The target is Hypoxic response protein 1 from Archaea, and the sequence used may represent a single domain. The site combines strand residues with helical surface and surrounding loops. The binder is a 124-residue nanobody (VHH).

Target sequence: MTMTTLRQLVKRSVISIDTDLTVHDVIKRMAEEDIGFLVVAEKGQVVGVLSERDVIKSLAEERNLDKKVGDLCRRDIIKLRDSNTVEEAGQVMGKHRIRHVVVVDEMDNLVGVVSARDILEELYSAEPSTD

Starting nanobody: EVQLLESGGGEVQPGGSLRLSCAASGFTFSERAMSWYRQAPGKQREWVSTISSDGSTYYAESVKGRFTISRDNAKNTLYLQMSSLRAEDTAVYYCATTEPGWMIVGNPDSMKYWGQGTLVTVKP

In silico complex, binder last:
């Protein structure tokens, strides 16, 4: 019954890409490594996020593999604190219809990313239901 | 050609300290995220720590508070200061990086370039 925080969960991985890389670079890596969500940085500073859906929408609008990540990424980043709970993160994801949130500490430094899959595994783990 | 060379490994008593170095060449070091990984005998390679190009640091939970990653961009050198060493820290330690413009934390399969490794042995 302990409320698990995002800090406990998020330490699993962080994936970030510079604004100067292209759609081609992104789709190649996403396909090779099964990556669906990226943090976007400019000179080391987080400026946005980029999902598979964003890439798909971009290519559906314009078949331009040379388009820069910086021109494509979403800059209205939805952030949670590492002190927020797993349940709170799930509520935010449902409200905004997103599958990932960026997690920051109290000084707004990037701690990591949490996915809806991470949330489900924590809340409902594939679990020993022994009723 | 990207080259990474670790040094500083050795034997140490529990509670002791070591400082690992990784000399880097063949790329613009200051613009690249750098990572430490380790592999104990019979185990999979596991992530230890990462430092971004802007100096942000990330640590595996098992080493937080005991290990400090740092970089000296003037010397093209990555460091890992290890303290309060334990038997479970015994491993070959590797420095690693991936393509320019990416930072990947926690996934060894995403690293493209590896050093040869340096052995750290913490005596029982």
């Amino acid at each position: 019954m302990t409320m698990t925080t995002l800090r406990q969960l998020v330490k699993r991985s962080v994936i970030s890409i510079d604004t100067d890389l292209t759609v081609h670079d992104v789709i190649k890596r996403m396909a090779e490594e099964d990556i669906g969500f990226l943090v976007v940085a400019e000179k080391g500073q987080v400026v946005g996020v980029l999902s598979e859906r964003d890439v798909i929408k971009s290519l559906a609008e314009e078949r331009n593999l040379d388009k820069k990540v910086g021109d494509l990424c979403r800059r209205d980043i939805i952030k949670l604190r590492d002190s927020n709970t797993v349940e709170e993160a799930g509520q935010v994801m449902g409200k905004h219809r997103i599958r990932h949130v960026v997690v920051v500490d109290e000084m707004d430094n990037l701690v990591g990313v949490v996915s809806a899959r991470d949330i489900l595994e924590e809340l409902y783990s594939a679990e020993p239901s022994t009723d | 050609e990207v080259q990474l060379l670790e040094s500083g490994g050795g034997e140490v008593q529990p509670g002791g300290s070591l400082r690992l170095s990784c000399a880097a060449s063949g790329f613009t070091f200051s613009e690249r995220a750098m990572s430490w990984y380790r592999q104990a005998p019979g185990k999979q390679r596991e992530w230890v720590s990462t430092i971004s190009s802007d100096g942000s640091t990330y640590y595996a939970e098992s080493v937080k508070g005991r290990f400090t990653i740092s970089r000296d961009n003037a010397k093209n050198t990555l460091y890992l200061q290890m303290s309060s060493l334990r038997a479970e820290d015994t491993a070959v330690y590797y420095c690693a990086t991936t393509e320019p413009g990416w930072m990947i934390v926690g996934n060894p399969d995403s690293m493209k370039y590896w050093g040869q490794g340096t052995l750290v042995t913490v005596k029982p």

All structures and binding effects described here are computed, and none has been measured. Each step is compared with the baseline, the best design up to that point. Mutations always refer to the binder, and numbering runs sequentially along each chain rather than following an antibody scheme.

## Step 1: p.Asp54Ser and p.Glu99Asp

Binder Asp54, in CDR2, rests against target Gly44, while Glu99, in CDR3, forms a salt bridge with target Arg29. The calculation favors the double mutation, which becomes the baseline. Ser54 only grazes target Lys43 and Gly44, and Asp99 preserves the salt bridge. The shorter acid may hold the arginine with less loss of flexibility, but neither mutation is tested alone.

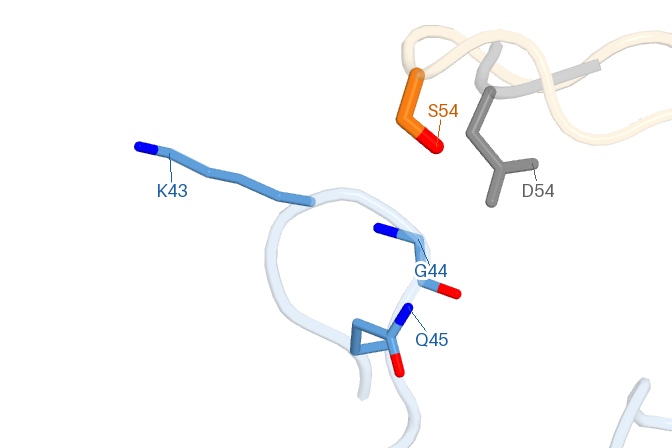
The p.Asp54Ser site, with the old side chain in gray, the new one in orange, and target Lys43, Gly44 and Gln45 in blue. The close-ups each come from a single predicted structure, whose polar contacts are dashed; the text counts only contacts that most of the models share.

## Step 2: p.Ser54Asp and p.Ser110Tyr

Binder Ser54 makes only marginal contact, whereas CDR3 Ser110 has a hydrogen bond to target Glu33 and a backbone hydrogen bond with target Arg29. This pair is favored by the calculation and carried forward. The restored Asp54 hydrogen-bonds to the backbone of target Gly44. Tyr110 keeps the backbone bond and lies against target Ile15, Glu33 and Ile35. Elsewhere, binder Lys112 settles against target Arg29, and binder Val105 loses its packing with target Val14. Covering the isoleucines with a ring plausibly helps, although Asp54 may also contribute.

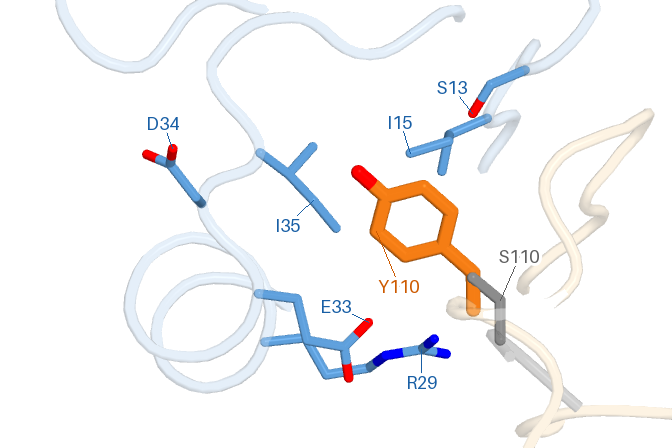
The p.Ser110Tyr mutation beside target Ile15, Arg29, Glu33 and Ile35.

## Step 3: p.Tyr110Trp

A larger ring system replaces the tyrosine covering target Ile15, Glu33 and Ile35. The calculation disfavors it, so Tyr110 stays. Trp110 has the same partners, and binder Asn107 gains a backbone hydrogen bond with target Ser13. These contacts do not explain the decline.

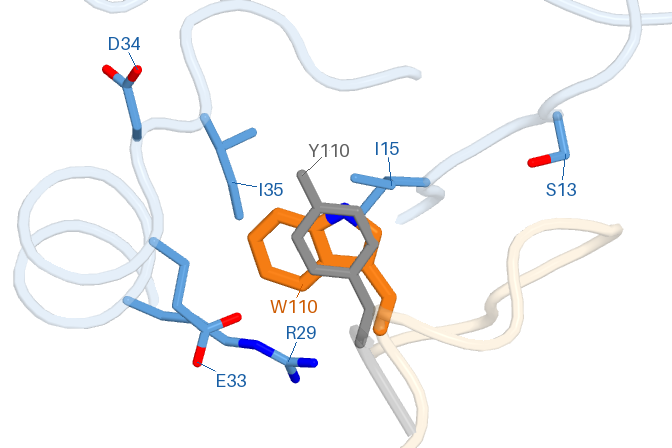
The p.Tyr110Trp mutation beside target Ile15, Arg29, Glu33 and Ile35.

## Step 4: p.Trp102Ser

In the baseline, CDR3 Trp102 nestles among target Ile15, Ile17, Leu21, Val26, Arg29, Ile35 and Leu38. Serine is strongly disfavored by the calculation and is discarded. The variant cannot be placed reliably on the target. A small polar side chain probably leaves this largely hydrophobic pocket unfilled.

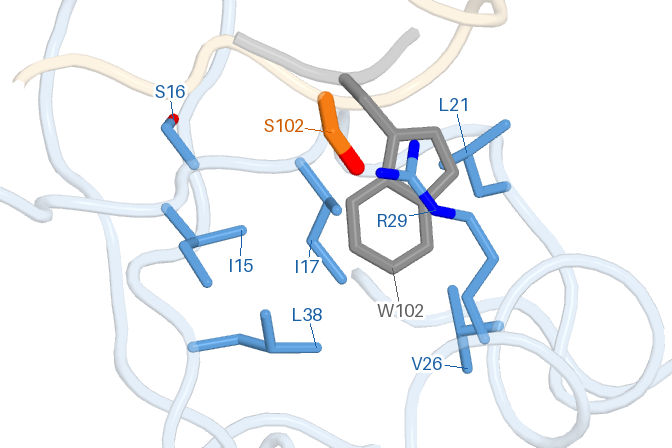
The p.Trp102Ser variant laid onto the baseline pose, near target Ile15, Ile17, Leu21, Val26 and Leu38.

## Step 5: p.Thr98Asn and p.Tyr110Ser

CDR3 Thr98 hydrogen-bonds to target Arg29, and binder Tyr110 covers target Ile15, Glu33 and Ile35. Together the mutations are disfavored, and neither is kept. Asn98 maintains the hydrogen bond, while Ser110 retains only the backbone bond with target Arg29. Lost aromatic packing is a likely cause, consistent with step 2, but a cost from Asn98 cannot be excluded.

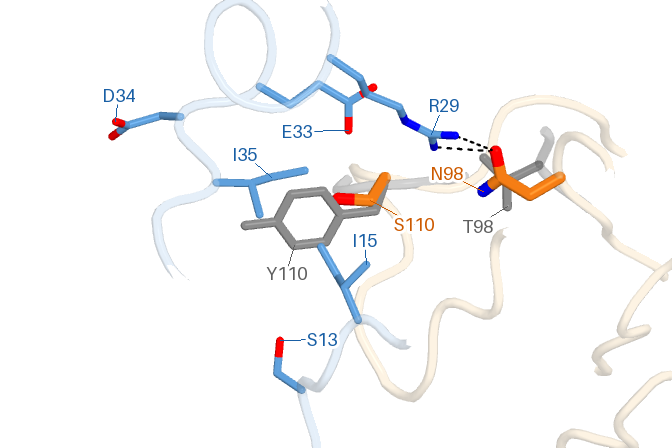
The p.Tyr110Ser and p.Thr98Asn mutations with target Ile15, Arg29, Glu33 and Ile35.

## Step 6: p.Gly101Ala

This mutation adds a methyl group to CDR3 Gly101, whose backbone hydrogen-bonds to that of target Asp18. The calculation strongly disfavors the change, and glycine remains. No dependable model of the complex emerges. The position may require a backbone conformation that glycine adopts more easily, or it may lack room for a side chain.

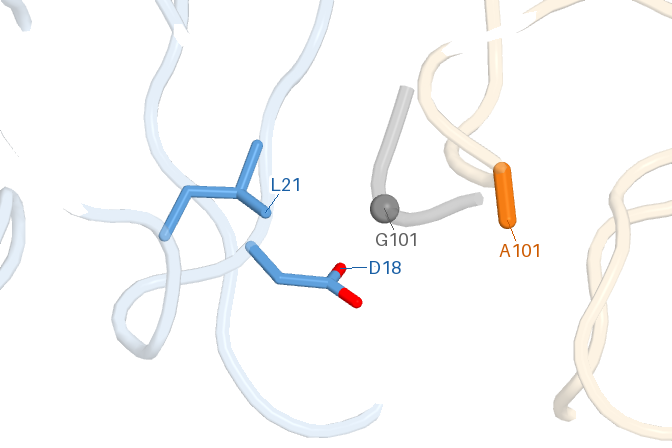
The p.Gly101Ala variant laid onto the baseline pose, beside target Asp18 and Leu21.

## Step 7: p.Tyr58Arg

CDR2 Tyr58 only brushes target Leu110. Arginine is neither clearly favored nor disfavored, and the baseline stands. Arg58 hydrogen-bonds to the backbone of target Leu110, and binder Asn107 gains a backbone bond with target Ser13. These bonds may do little more than repay the cost of displacing water.

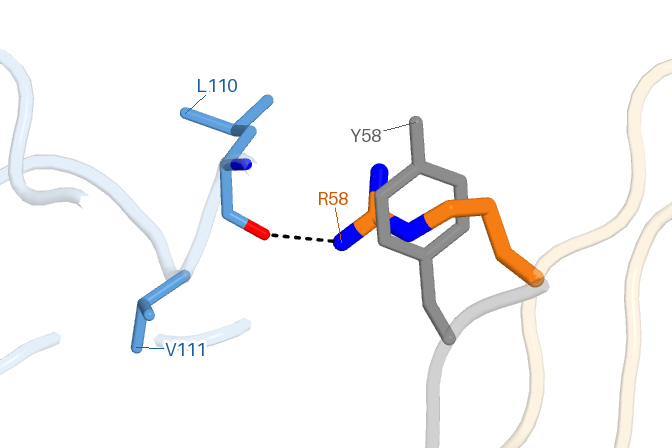
The p.Tyr58Arg mutation next to target Leu110 and Val111.

## Step 8: p.Asn107Tyr

CDR3 Asn107 lies just within reach of target Arg12 and Ser13. Tyrosine here is disfavored by the calculation and is not retained. It contacts target Ser13, Val14 and Ile15, while binder Trp47 and Val105 gain packing with target Arg12 and Val14, respectively. The added contacts do not account for the result, though fitting the ring might strain the loop.

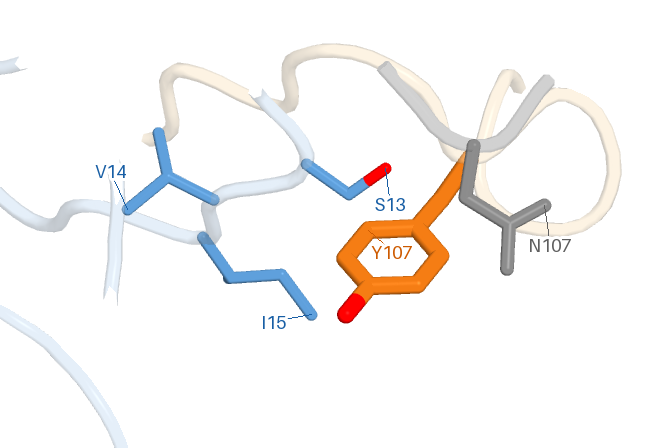
The p.Asn107Tyr mutation alongside target Ser13, Val14 and Ile15.

## Step 9: p.Gly106Asn

The neighboring binder residue, Gly106, also skims target Arg12 and Ser13. The calculation disfavors asparagine, leaving the baseline unchanged. Asn106 leans against target Arg12, but that contact may not compensate for losing the conformational freedom of glycine.

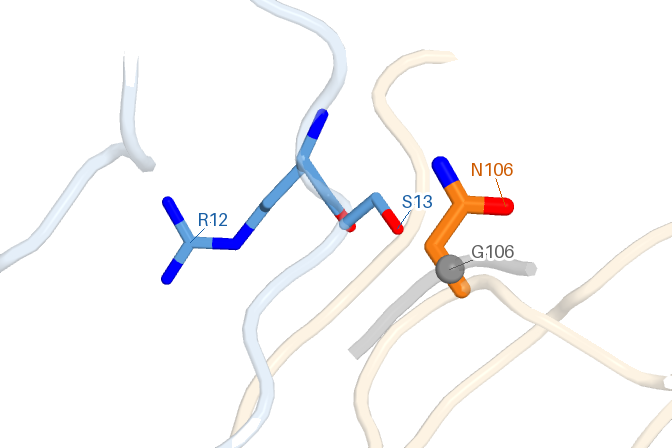
The p.Gly106Asn mutation near target Arg12 and Ser13.

## Step 10: p.Tyr58Phe and p.Ile104Met

Binder Tyr58 lightly contacts target Leu110, and CDR3 Ile104 sits against target Ile15. The combination is disfavored and set aside. Phe58 remains peripheral, while Met104 reaches target Ile15 and Arg29. Packing is lost between binder Tyr110 and target Ile35, and between binder Lys112 and target Arg29. Methionine may displace its neighbors, although its effect cannot be separated from that of Phe58.

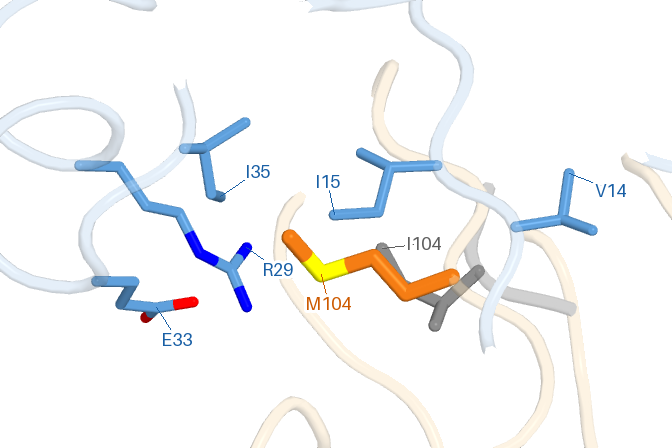
The p.Ile104Met mutation with target Ile15, Arg29, Glu33 and Ile35.

## Step 11: p.Val105Leu

CDR3 Val105 pairs with target Val14 through a hydrogen bond between their backbones. Leucine is favored by the calculation and enters the baseline. Leu105 preserves the bond and adds packing against target Val14, probably because its longer side chain reaches that nonpolar surface more readily. Binder Asn107 also gains the backbone bond with target Ser13, but this appears without a net benefit in steps 3 and 7.

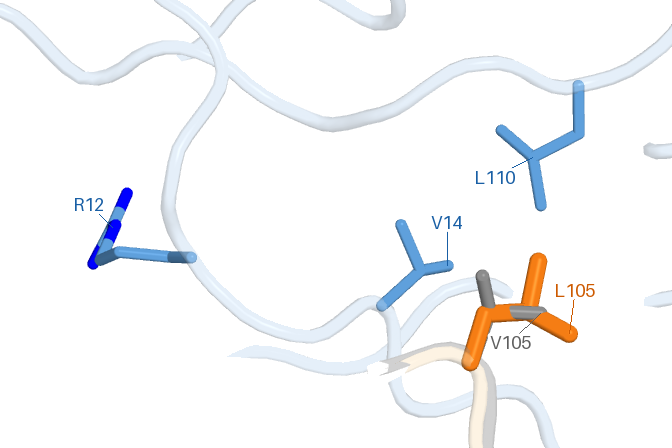
The p.Val105Leu mutation among target Arg12, Val14 and Leu110.

## Step 12: p.Ile104Val and p.Leu105Tyr

Binder Ile104 and Leu105 rest on target Ile15 and Val14, respectively. The calculation disfavors this pair by a wide margin, and both mutations are dropped. Val104 and Tyr105 keep the same partners and the backbone bond, so the contacts leave the penalty unexplained. Valine may underfill its space, tyrosine may be too bulky, or both.

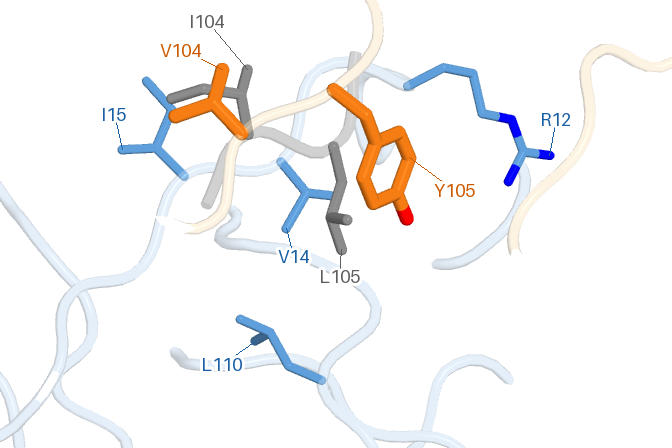
The p.Leu105Tyr and p.Ile104Val mutations with target Arg12, Val14, Ile15 and Leu110.

## Step 13: p.Trp102Tyr

A smaller aromatic residue replaces binder Trp102, which now contacts target Ile15, Ile17, Leu21, Val26, Arg29 and Leu38. The exchange is strongly disfavored, and tryptophan stays. Tyr102 hydrogen-bonds to the backbone of target Asp25 but loses target Ile15, Val26 and Leu38. Binder Lys112 also loses its packing with target Arg29. A polar bond apparently cannot replace the broad hydrophobic surface of the indole.

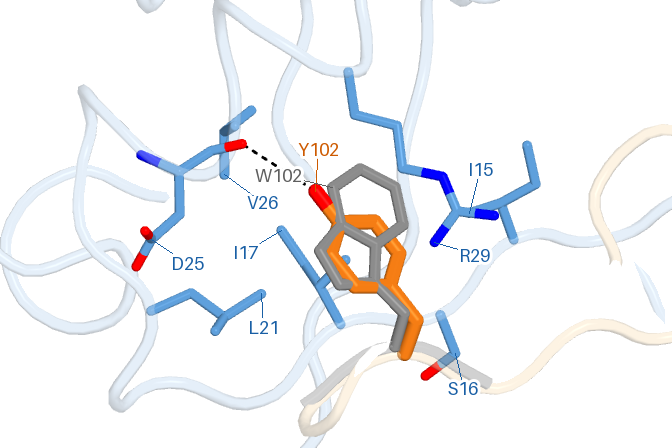
The p.Trp102Tyr mutation among target Ile15, Ile17, Leu21, Asp25, Val26 and Arg29.

## Step 14: p.Trp102Tyr and p.Asn107Gln

Binder Trp102 occupies the pocket, and Asn107 has a backbone hydrogen bond with target Ser13. Changing both is heavily disfavored by the calculation, so the baseline holds. Gln107 keeps its bond and adds packing with target Ser13. Tyr102 makes the contacts seen in step 13 and also reaches target Ile15, yet still misses Val26 and Leu38. Given that step, incomplete pocket filling is probably the main cost.

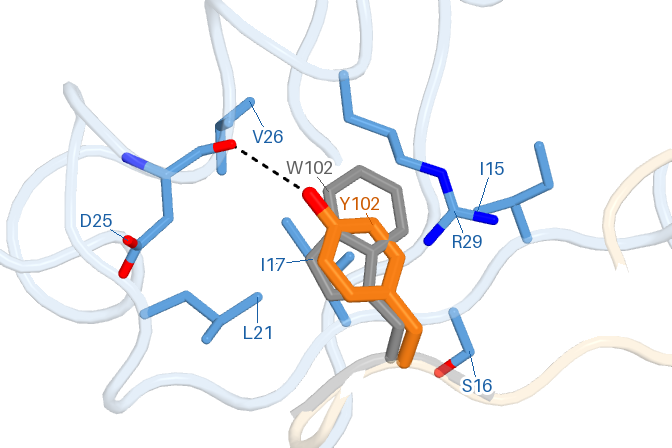
The p.Trp102Tyr mutation in this variant, with target Ile15, Ile17, Leu21, Asp25 and Arg29.

## Step 15: p.Asp99Val and p.Trp102Asn

Binder Asp99 supplies the salt bridge to target Arg29, whose side chain also borders binder Trp102 in the pocket. The calculation strongly disfavors the pair, and it is not adopted. The bound orientation is too uncertain to assign contacts. Losing the indole could suffice, as steps 4 and 13 suggest, so the cost of removing the charge remains unknown.

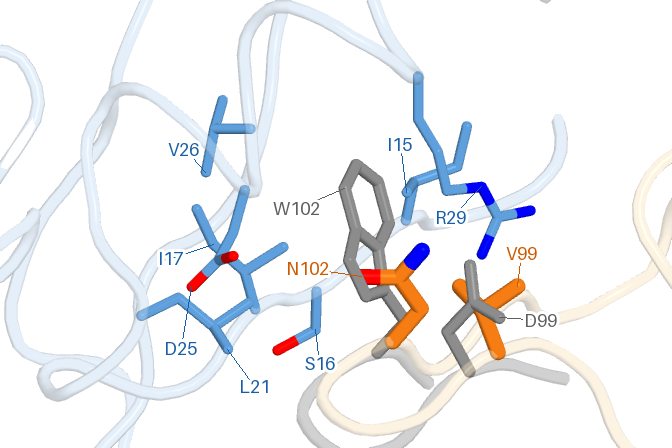
The p.Trp102Asn and p.Asp99Val variant laid onto the baseline pose, near target Ile17, Leu21, Val26 and Arg29.

## The final design and the target's preferences

The best design in the series is the step 11 variant, which the calculation strongly favors over the start. It carries p.Glu99Asp, p.Val105Leu and p.Ser110Tyr, and its interface is predicted with confidence.

Final nanobody: EVQLLESGGGEVQPGGSLRLSCAASGFTFSERAMSWYRQAPGKQREWVSTISSDGSTYYAESVKGRFTISRDNAKNTLYLQMSSLRAEDTAVYYCATTDPGWMILGNPDYMKYWGQGTLVTVKP

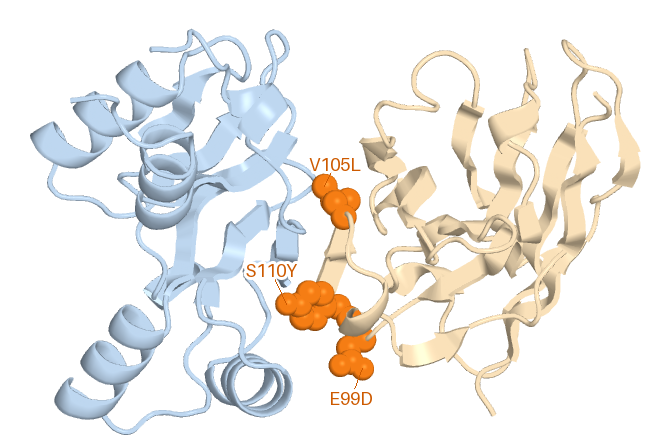
The final complex, with the target in pale blue, the binder in pale orange, and side chains that differ from the start as orange spheres.

CDR3 carries most of the modelled interface. Binder Gly101, Met103 and Leu105 pair through their backbones with target Asp18, Ser16 and Val14. Binder Thr98 and Asp99 engage target Arg29, while binder Lys112 forms a salt bridge with target Glu33 despite lying near that positively charged arginine. Outside CDR3, binder Asp54 meets target Lys43 and Gly44, and framework Glu61 forms a salt bridge with target Arg7.

The predictions most clearly favor a binder with tryptophan at 102 to fill the hydrophobic pocket and glycine at 101 beside it. They also favor leucine over valine at 105, glycine over asparagine at 106, and tyrosine over tryptophan at 110. A short acid at 99 and isoleucine at 104 are supported only by paired mutations. The changes to avoid are smaller or more polar residues at 102, added side chains at either glycine, tyrosine at 107, and valine at 104 combined with tyrosine at 105. Across the series, predicted binding appears to depend more on the fit of CDR3 along the target strand and into the pocket than on additional contacts at the rim.